# Nanobody mutations against 6-carboxy-5,6,7,8-tetrahydropterin synthase

The target was 6-carboxy-5,6,7,8-tetrahydropterin synthase from Desulfomonile tiedjei.

Target sequence: MYEVEIIDAFSAAHRLRDYNGKCEHLHGHNYRVHLVARSQTLGNGGMVVDFAHLKTVLGQVLAKLDHTYLNDIPPFDEREPSAENIAAFIFAELEEKLGAMGQLLYSVSVWESDKSRAAFLRDG

Starting nanobody: QVQLVESGGGVVQTGDSLMLSCTVSGHVSIFYALGWFRQTPRKQREFVAAISHTGKRIIYGNSVKGRFTVSRDNAKNMVYLRMNSLKPEDTAVYFCAVLSAYGRDSYRPEDAYYWGQGTQVTVSS

In silico complex, binder last:
Amino acid sequence: MYEVEIIDAFSAAHRLRDYNGKCEHLHGHNYRVHLVARSQTLGNGGMVVDFAHLKTVLGQVLAKLDHTYLNDIPPFDEREPSAENIAAFIFAELEEKLGAMGQLLYSVSVWESDKSRAAFLRDG
Amino acid sequence: QVQLVESGGGVVQTGDSLMLSCTVSGHVSIFYALGWFRQTPRKQREFVAAISHTGKRIIYGNSVKGRFTVSRDNAKNMVYLRMNSLKPEDTAVYFCAVLSAYGRDSYRPEDAYYWGQGTQVTVSS
């Protein structure tokens, strides 16, 4: 089993409701994003997938989130922009935009800070 | 392996109503919308309607607004198009589609990830 990892980032704001409903707190984060792909076999050039292509597609997905207020943009106008939902959304977008290579996508991790991450993983 | 299968097309008279159905099979992300396009010969596919997974965002093309209603049943993985007050100009092949999350006021054919085979609707004068 071979694995490759690409790391990128984006910056965005969101609102989280206080549990008691007393106020909404505007938060800004520099999200660090880890994309992991895996394969039992190697393809062209002895690679799981071309890093340059992975970086390009990841950059395209993150560009739609970067420098935004997430609560105002689909799908986060309808769904809570939690790190969990952000990871799942990025995974879904990558899976479609990578075409056939989308089947190699194993996980997307989103770090809100140096110590806190949420991830969406492919169920096998 | 995502497949979309439309049904309910046919020949009707001006002023009639018709309901199209689309069954969606395979894995589709909860972030994506379902929708309808239509096409006449030698024209680009025209956006008709879309509905988000939650059903909270519903978008109509200008030519059908007020006459058509889109709905979905997530338990059955189906999307519907109720077409009222049909006109000869509504004659087209109607396609079901899985659409990206990013639609605001409309969708373009490029925003579709998957298409059905289409079903013919013909509205006689």
């Amino acid at each position: 089993m071979y694995e490759v990892e690409i790391i990128d980032a984006f910056s965005a704001a969101h609102r989280l409701r206080d549990y008691n409903g007393k106020c909404e707190h505007l938060h800004g984060h520099n999200y660090r994003v880890h994309l992991v792909a895996r394969s039992q076999t190697l393809g062209n050039g002895g690679m799981v997938v071309d890093f340059a292509h992975l970086k390009t597609v990841l950059g395209q997905v993150l560009a739609k989130l970067d420098h935004t207020y997430l609560n105002d943009i689909p799908p986060f106008d309808e769904r809570e922009p939690s790190a969990e939902n952000i990871a799942a959304f990025i995974f879904a977008e990558l899976e479609e935009k990578l075409g056939a290579m989308g089947q190699l996508l194993y996980s997307v991790s989103v770090w809100e800070s140096d110590k806190s991450r949420a991830a969406f993983l492919r169920d096998g | 392996q995502v497949q979309l299968v439309e049904s309910g097309g046919g020949v009707v008279q001006t002023g009639d109503s018709l309901m199209l159905s689309c069954t969606v099979s395979g894995h589709v992300s909860i972030f994506y919308a379902l929708g309808w396009f239509r096409q006449t010969p030698r024209k680009q596919r025209e956006f008709v309607a879309a509905i988000s997974h939650t059903g909270k965002r519903i978008i109509y093309g200008n030519s059908v607004k007020g006459r058509f209603t889109v709905s979905r049943d997530n338990a059955k993985n189906m999307v519907y198009l109720r077409m009222n007050s049909l006109k000869p100009e509504d004659t087209a092949v109607y396609f079901c589609a899985v659409l990206s999350a990013y639609g605001r006021d409309s969708y373009r054919p490029e925003d579709a990830y998957y298409w059905g085979q289409g079903t013919q609707v013909t509205v006689s004068s």

The structures and binding effects below, however plausible, were computed rather than measured.

## Step 1: R104K

When R to K at position 104 was introduced into the nanobody, predicted binding was essentially unchanged. Both long side chains lay against target P74, so this CDR3 contact apparently did not need arginine. The starting design was retained.

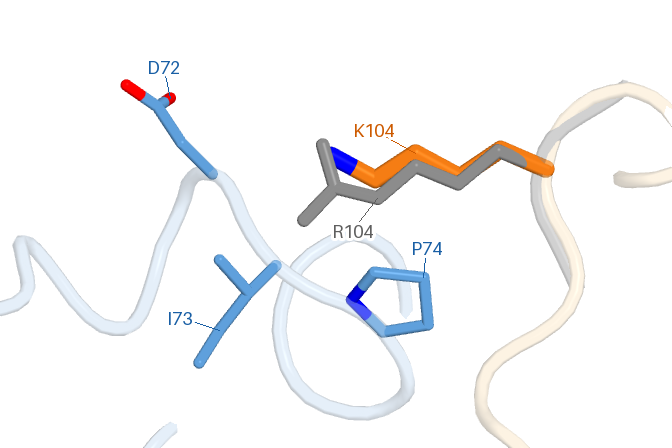
R104K near target D72, I73 and P74, with the old side chain gray, the new one orange and the target blue. Here and below, any dashes link polar atoms that lie close in one sampled model; the discussion ignores those that don't recur across predictions.

## Step 2: F31Y, A101M, Y102P, R104V

Introducing F to Y at position 31, A to M at 101, Y to P at 102 and R to V at 104 gave a steep decline in predicted binding. The original residues had covered a largely hydrophobic patch around target P74, P75 and F89. The variant had no reliable placement and was dropped, with no single mutation isolated.

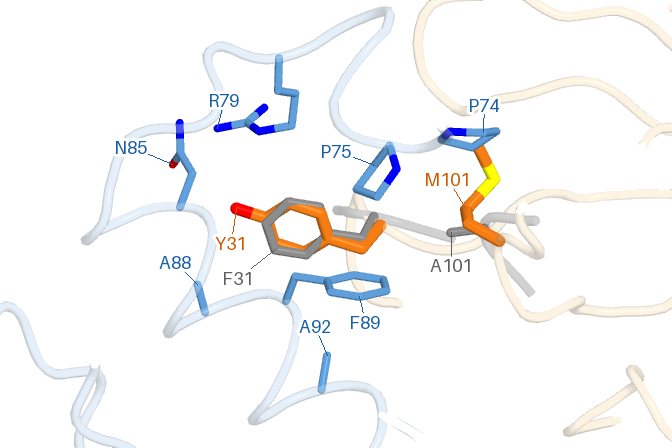
F31Y and A101M around target P75, A88 and F89.

## Step 3: G55S, L99I, Y102H

Our model estimated that G to S at position 55, L to I at 99 and Y to H at 102 diminished binding. Of the replaced residues, only Y102 had made steady contacts, with target K64, F89 and E93. The new pose was too uncertain to reveal a cause, and the set was discarded.

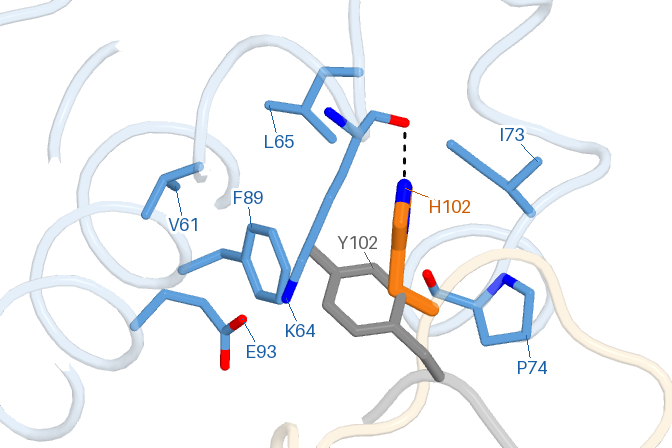
Y102H near target K64, F89 and E93.

## Step 4: I30P, Y102H, Y113R

When I to P at position 30, Y to H at 102 and Y to R at 113 were introduced, predicted binding was greatly weakened. Binder I30 had hydrogen-bonded through its backbone to target R79, and binder Y113 had engaged target E93 and E96. Proline may have distorted CDR1, but the rejected variant gave no dependable structure to check.

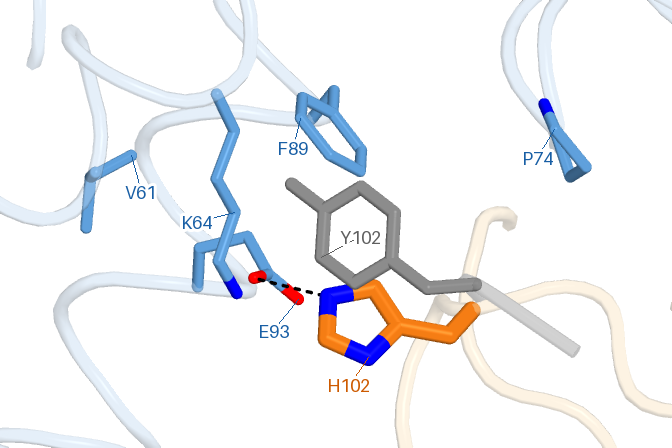
Y102H beside target V61, K64 and F89.

## Step 5: Y32H, Y102F, S106A, Y113L

Combining Y to H at position 32, Y to F at 102, S to A at 106 and Y to L at 113 brought a large drop in predicted binding. All three tyrosines had touched target E93, so replacing them together may have loosened that area. The pose was unresolved, and the combination was not kept.

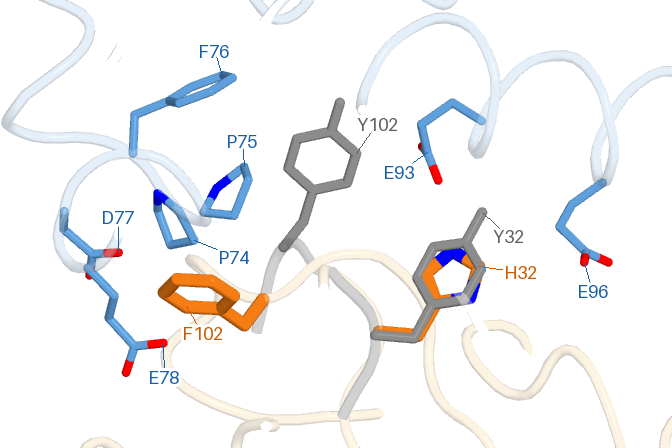
Y102F and Y32H laid onto the earlier pose, with target P74, E93 and E96.

## Step 6: S29H

By the model's estimate, S to H at position 29 reduced binding. Serine had only grazed target A92, whereas histidine rested against it, but binder A101 lost its contact with target F89. The added bulk may have shifted the nanobody off a more useful contact, and serine stayed.

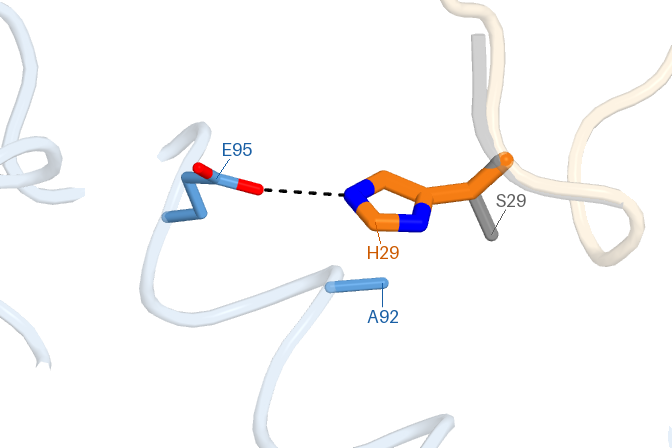
S29H beside target A92 and E95.

## Step 7: Y102N

With Y to N at position 102, predicted binding stayed about the same. Tyrosine had leaned on target K64, F89 and E93, while asparagine merely brushed target P74. The contacts did not explain why this loss was tolerated. Tyrosine was retained.

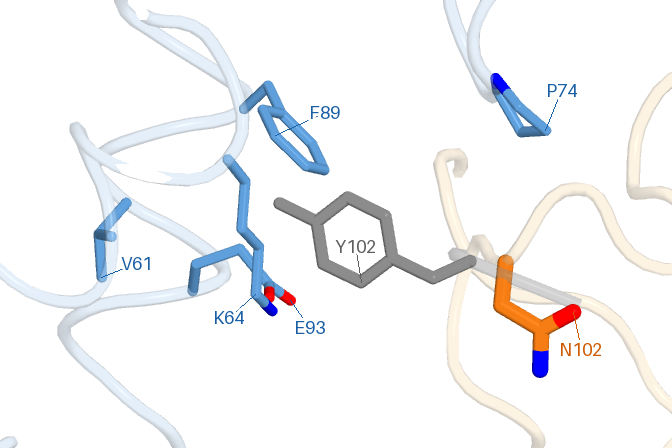
Y102N near target K64, P74, F89 and E93.

## Step 8: F31Y, S52R, R57S, Y102E

Introducing F to Y at position 31, S to R at 52, R to S at 57 and Y to E at 102 produced a sharp fall in predicted binding. Binder S52 had hydrogen-bonded to target E78, and binder R57 had formed salt bridges with target D77 and E78, which serine cannot make. The variant could not be placed reliably and was dropped.

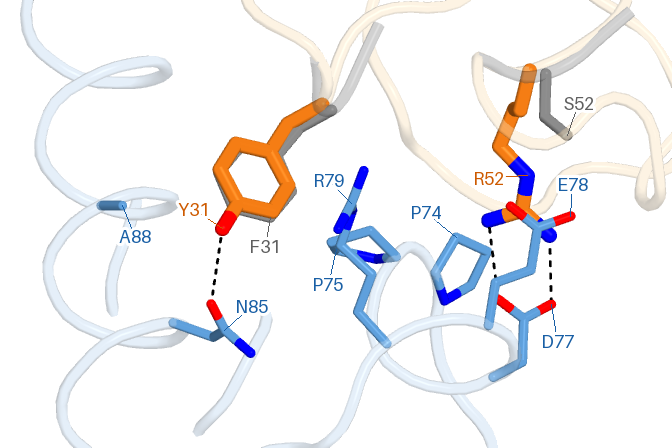
F31Y and S52R near target P75, D77, E78 and R79.

## Step 9: F31Y

Our model estimated that F to Y at position 31 alone greatly diminished binding, leaving no trustworthy pose. This CDR1 phenylalanine had nestled among target P75, R79, A88 and F89, where an added hydroxyl probably lacked room or a polar partner. The mutation was rejected, and could by itself have accounted for the losses in steps 2 and 8.

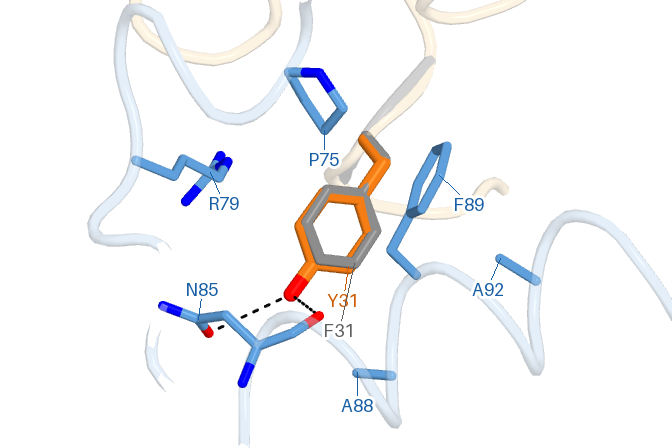
F31Y among target P75, R79, A88 and F89.

## Step 10: I30V, F31I, A101G, Y102N

When I to V at position 30, F to I at 31, A to G at 101 and Y to N at 102 were introduced, predicted binding was much weaker. Every mutation shrank a side chain, plausibly leaving too little to cover target P75, R79 and F89. No clear pose emerged, and none was kept.

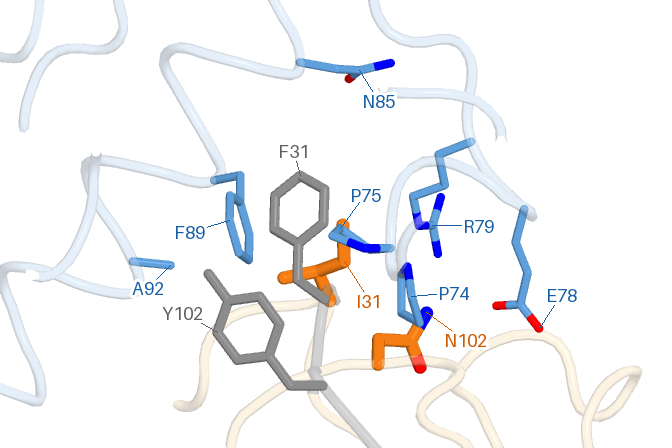
F31I and Y102N laid onto the earlier pose, near target P75, R79 and F89.

## Step 11: S52A

Introducing S to A at position 52 gave a large decline in predicted binding and no settled pose. Alanine lacked the hydroxyl that had bonded to target E78, suggesting that this small polar contact anchored CDR2. Serine stayed.

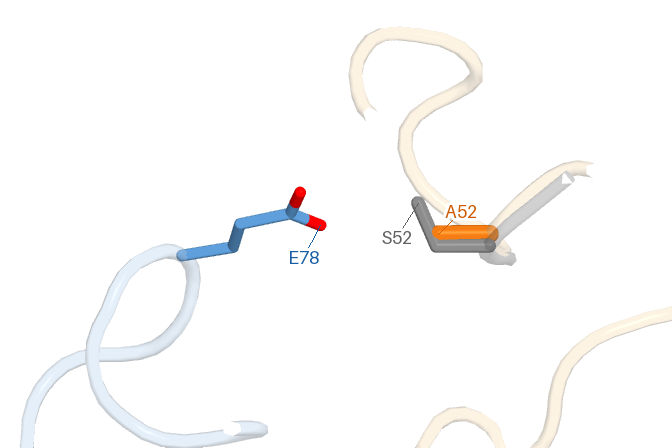
S52A beside target E78.

## Step 12: I30T, F31Y, K56T, Y114R

The model estimated that I to T at position 30, F to Y at 31, K to T at 56 and Y to R at 114 sharply reduced binding. Binder Y114 had hydrogen-bonded to target E96, though tyrosine at position 31 may have been enough to explain the loss. The new contacts were uncertain, and the starting sequence remained the best design so far.

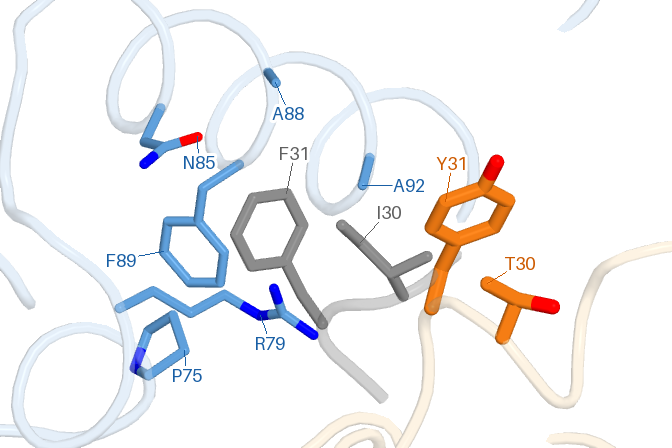
F31Y and I30T laid onto the earlier pose, near target P75, R79 and A88.

## Step 13: Y32H

When Y to H at position 32 was introduced alone, predicted binding improved. Histidine preserved the packing against target A92 and E96 and the hydrogen bond to target E93, but lost tyrosine's bond to the A92 backbone. These contacts did not explain the gain. The mutation was carried forward, despite having belonged to the losing set in step 5.

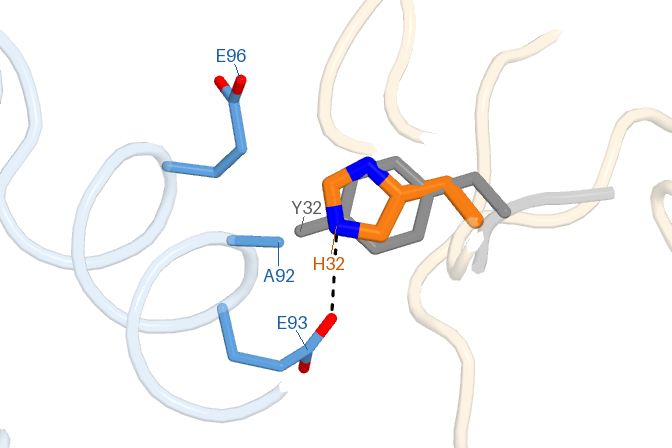
Y32H beside target A92, E93 and E96.

## Step 14: I30L, H32F, Y102F, G103A

Adding I to L at position 30, H to F at 32, Y to F at 102 and G to A at 103 gave an improvement in predicted binding. In the preceding design, binder Y102 had rested only on target K64. Phenylalanine also reached target V61, L65, F89 and E93, perhaps settling onto this largely nonpolar surface more easily without a hydroxyl.

Binder F32 packed against target E93 instead of hydrogen-bonding to it, L30 traded packing on target R79 for a backbone hydrogen bond, and A103 remained peripheral. Binder S100 and Y113 gained hydrogen bonds to target E93 and K97 respectively, while binder H53 lost its bond to target R79. All four mutations were kept, though none could be credited individually.

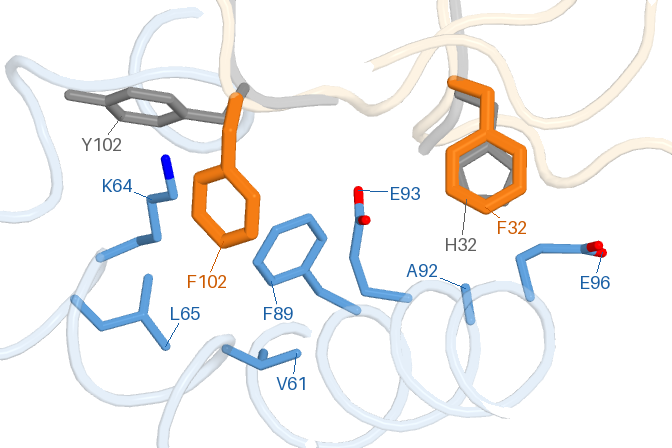
Y102F and H32F with target V61, L65, F89, A92 and E93.

## Step 15: L30I, T54A, F102L

Our model estimated that L to I at position 30, T to A at 54 and F to L at 102 boosted binding. The restored I30 lay against target R79, and binder L102 kept phenylalanine's contacts except target L65.

Binder A54 replaced threonine's side-chain hydrogen bond to target E78 with a backbone bond and packing. That glutamate also gained a backbone bond from binder H53 and contact with binder K56, while losing a backbone bond from binder R57. Binder A101 newly touched target P74. A closer CDR2 fit may have helped, but the mutations were tested together, and all three entered the best design so far.

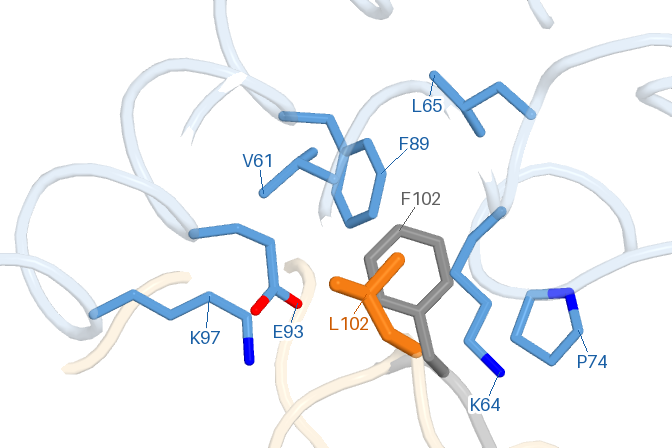
F102L among target V61, K64, L65, F89 and E93.

## Step 16: I30T, F32L, G55D, S100D

When I to T at position 30, F to L at 32, G to D at 55 and S to D at 100 were introduced, predicted binding was greatly weakened. Binder T30 hydrogen-bonded to target R79, and binder D100 formed salt bridges with target K64 and K97. However, D100 also put a negative charge beside target E93, serine's former partner. Binder L32 lost target A92 and E93, and binder H53 and A54 lost their hold on target E78. Repulsion and lost contacts probably outweighed the new bonds, and the set was discarded.

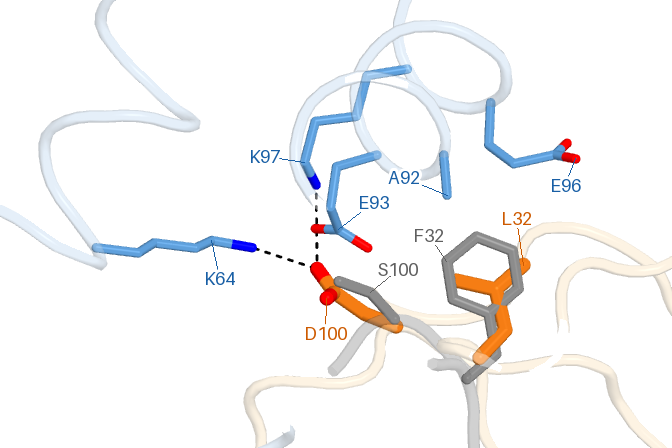
F32L and S100D near target K64, E93, E96 and K97.

## Step 17: S52I, S100W, L102D, Y113D

Combining S to I at position 52, S to W at 100, L to D at 102 and Y to D at 113 brought a steep decline in predicted binding. The mutations removed hydroxyls that had bonded to target E78 and E93, and put acids at two positions that had touched E93. Either change could have hurt, but the rejected variant had no reliable pose.

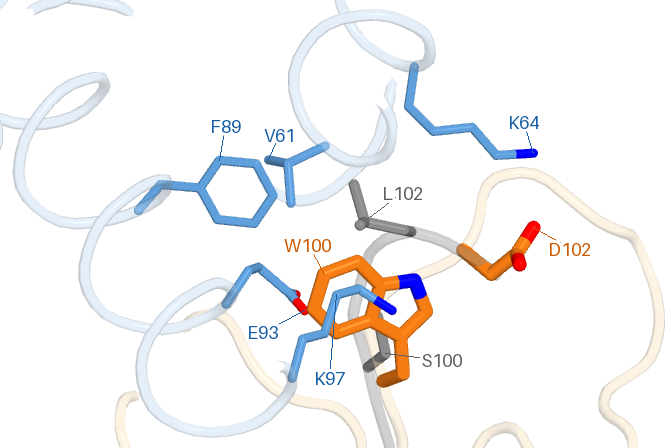
S100W and L102D laid onto the earlier pose, near target K64, F89 and E93.

## Step 18: F31Y, S52D, G55A, Y114L

By the model's estimate, F to Y at position 31, S to D at 52, G to A at 55 and Y to L at 114 greatly diminished binding. Tyrosine at 31 had already been costly alone, aspartate at 52 may have repelled target E78, and leucine's side chain could not hydrogen-bond to target E96. The placement was uncertain, and nothing was carried forward.

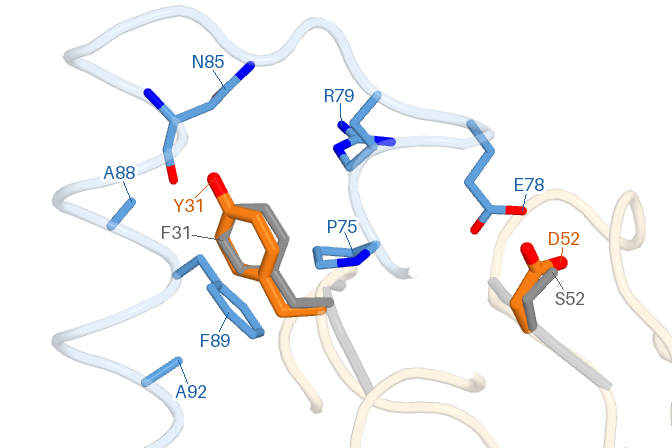
F31Y and S52D laid onto the earlier pose, near target P75, E78 and F89.

## Final design and what the target favored

The overall best came from step 15 and was predicted to bind far better than the start, with a confidently modelled interface. Its net mutations were Y to F at position 32, T to A at 54, Y to L at 102 and G to A at 103.

Final nanobody: QVQLVESGGGVVQTGDSLMLSCTVSGHVSIFFALGWFRQTPRKQREFVAAISHAGKRIIYGNSVKGRFTVSRDNAKNMVYLRMNSLKPEDTAVYFCAVLSALARDSYRPEDAYYWGQGTQVTVSS

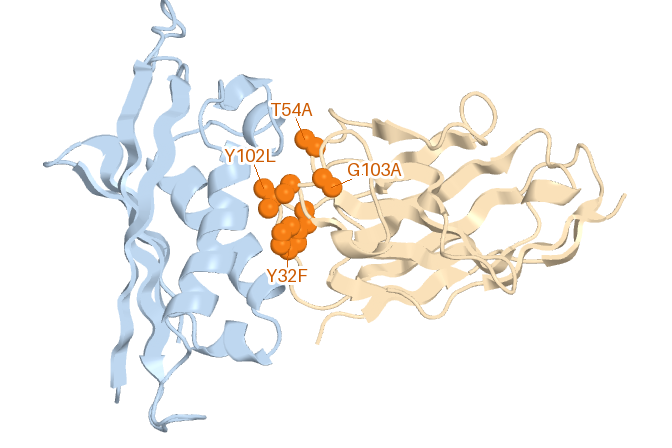
The final complex, with the target pale blue, the binder pale orange and side chains that differ from the start as orange spheres.

The predictions most clearly favored two binder anchors: phenylalanine at 31, among target P75, R79, A88 and F89, and serine at 52, bonded to target E78. Around them, the best design used alanine at 54 against target E78, arginine at 57 paired with target D77, and alanine at 101 on target P74, P75 and F89. Along the target helix bearing E93, E96 and K97, it placed a ring at 32 and hydroxyl-bearing residues at 100, 113 and 114. Position 102 was more tolerant, with nonpolar phenylalanine or leucine appearing in improved combinations.

The predictions disfavored adding a hydroxyl at binder position 31, removing one at 52, or placing histidine at 29. Evidence from combined mutations also argued against acidic side chains near target E78 or E93, even when they brought new salt bridges.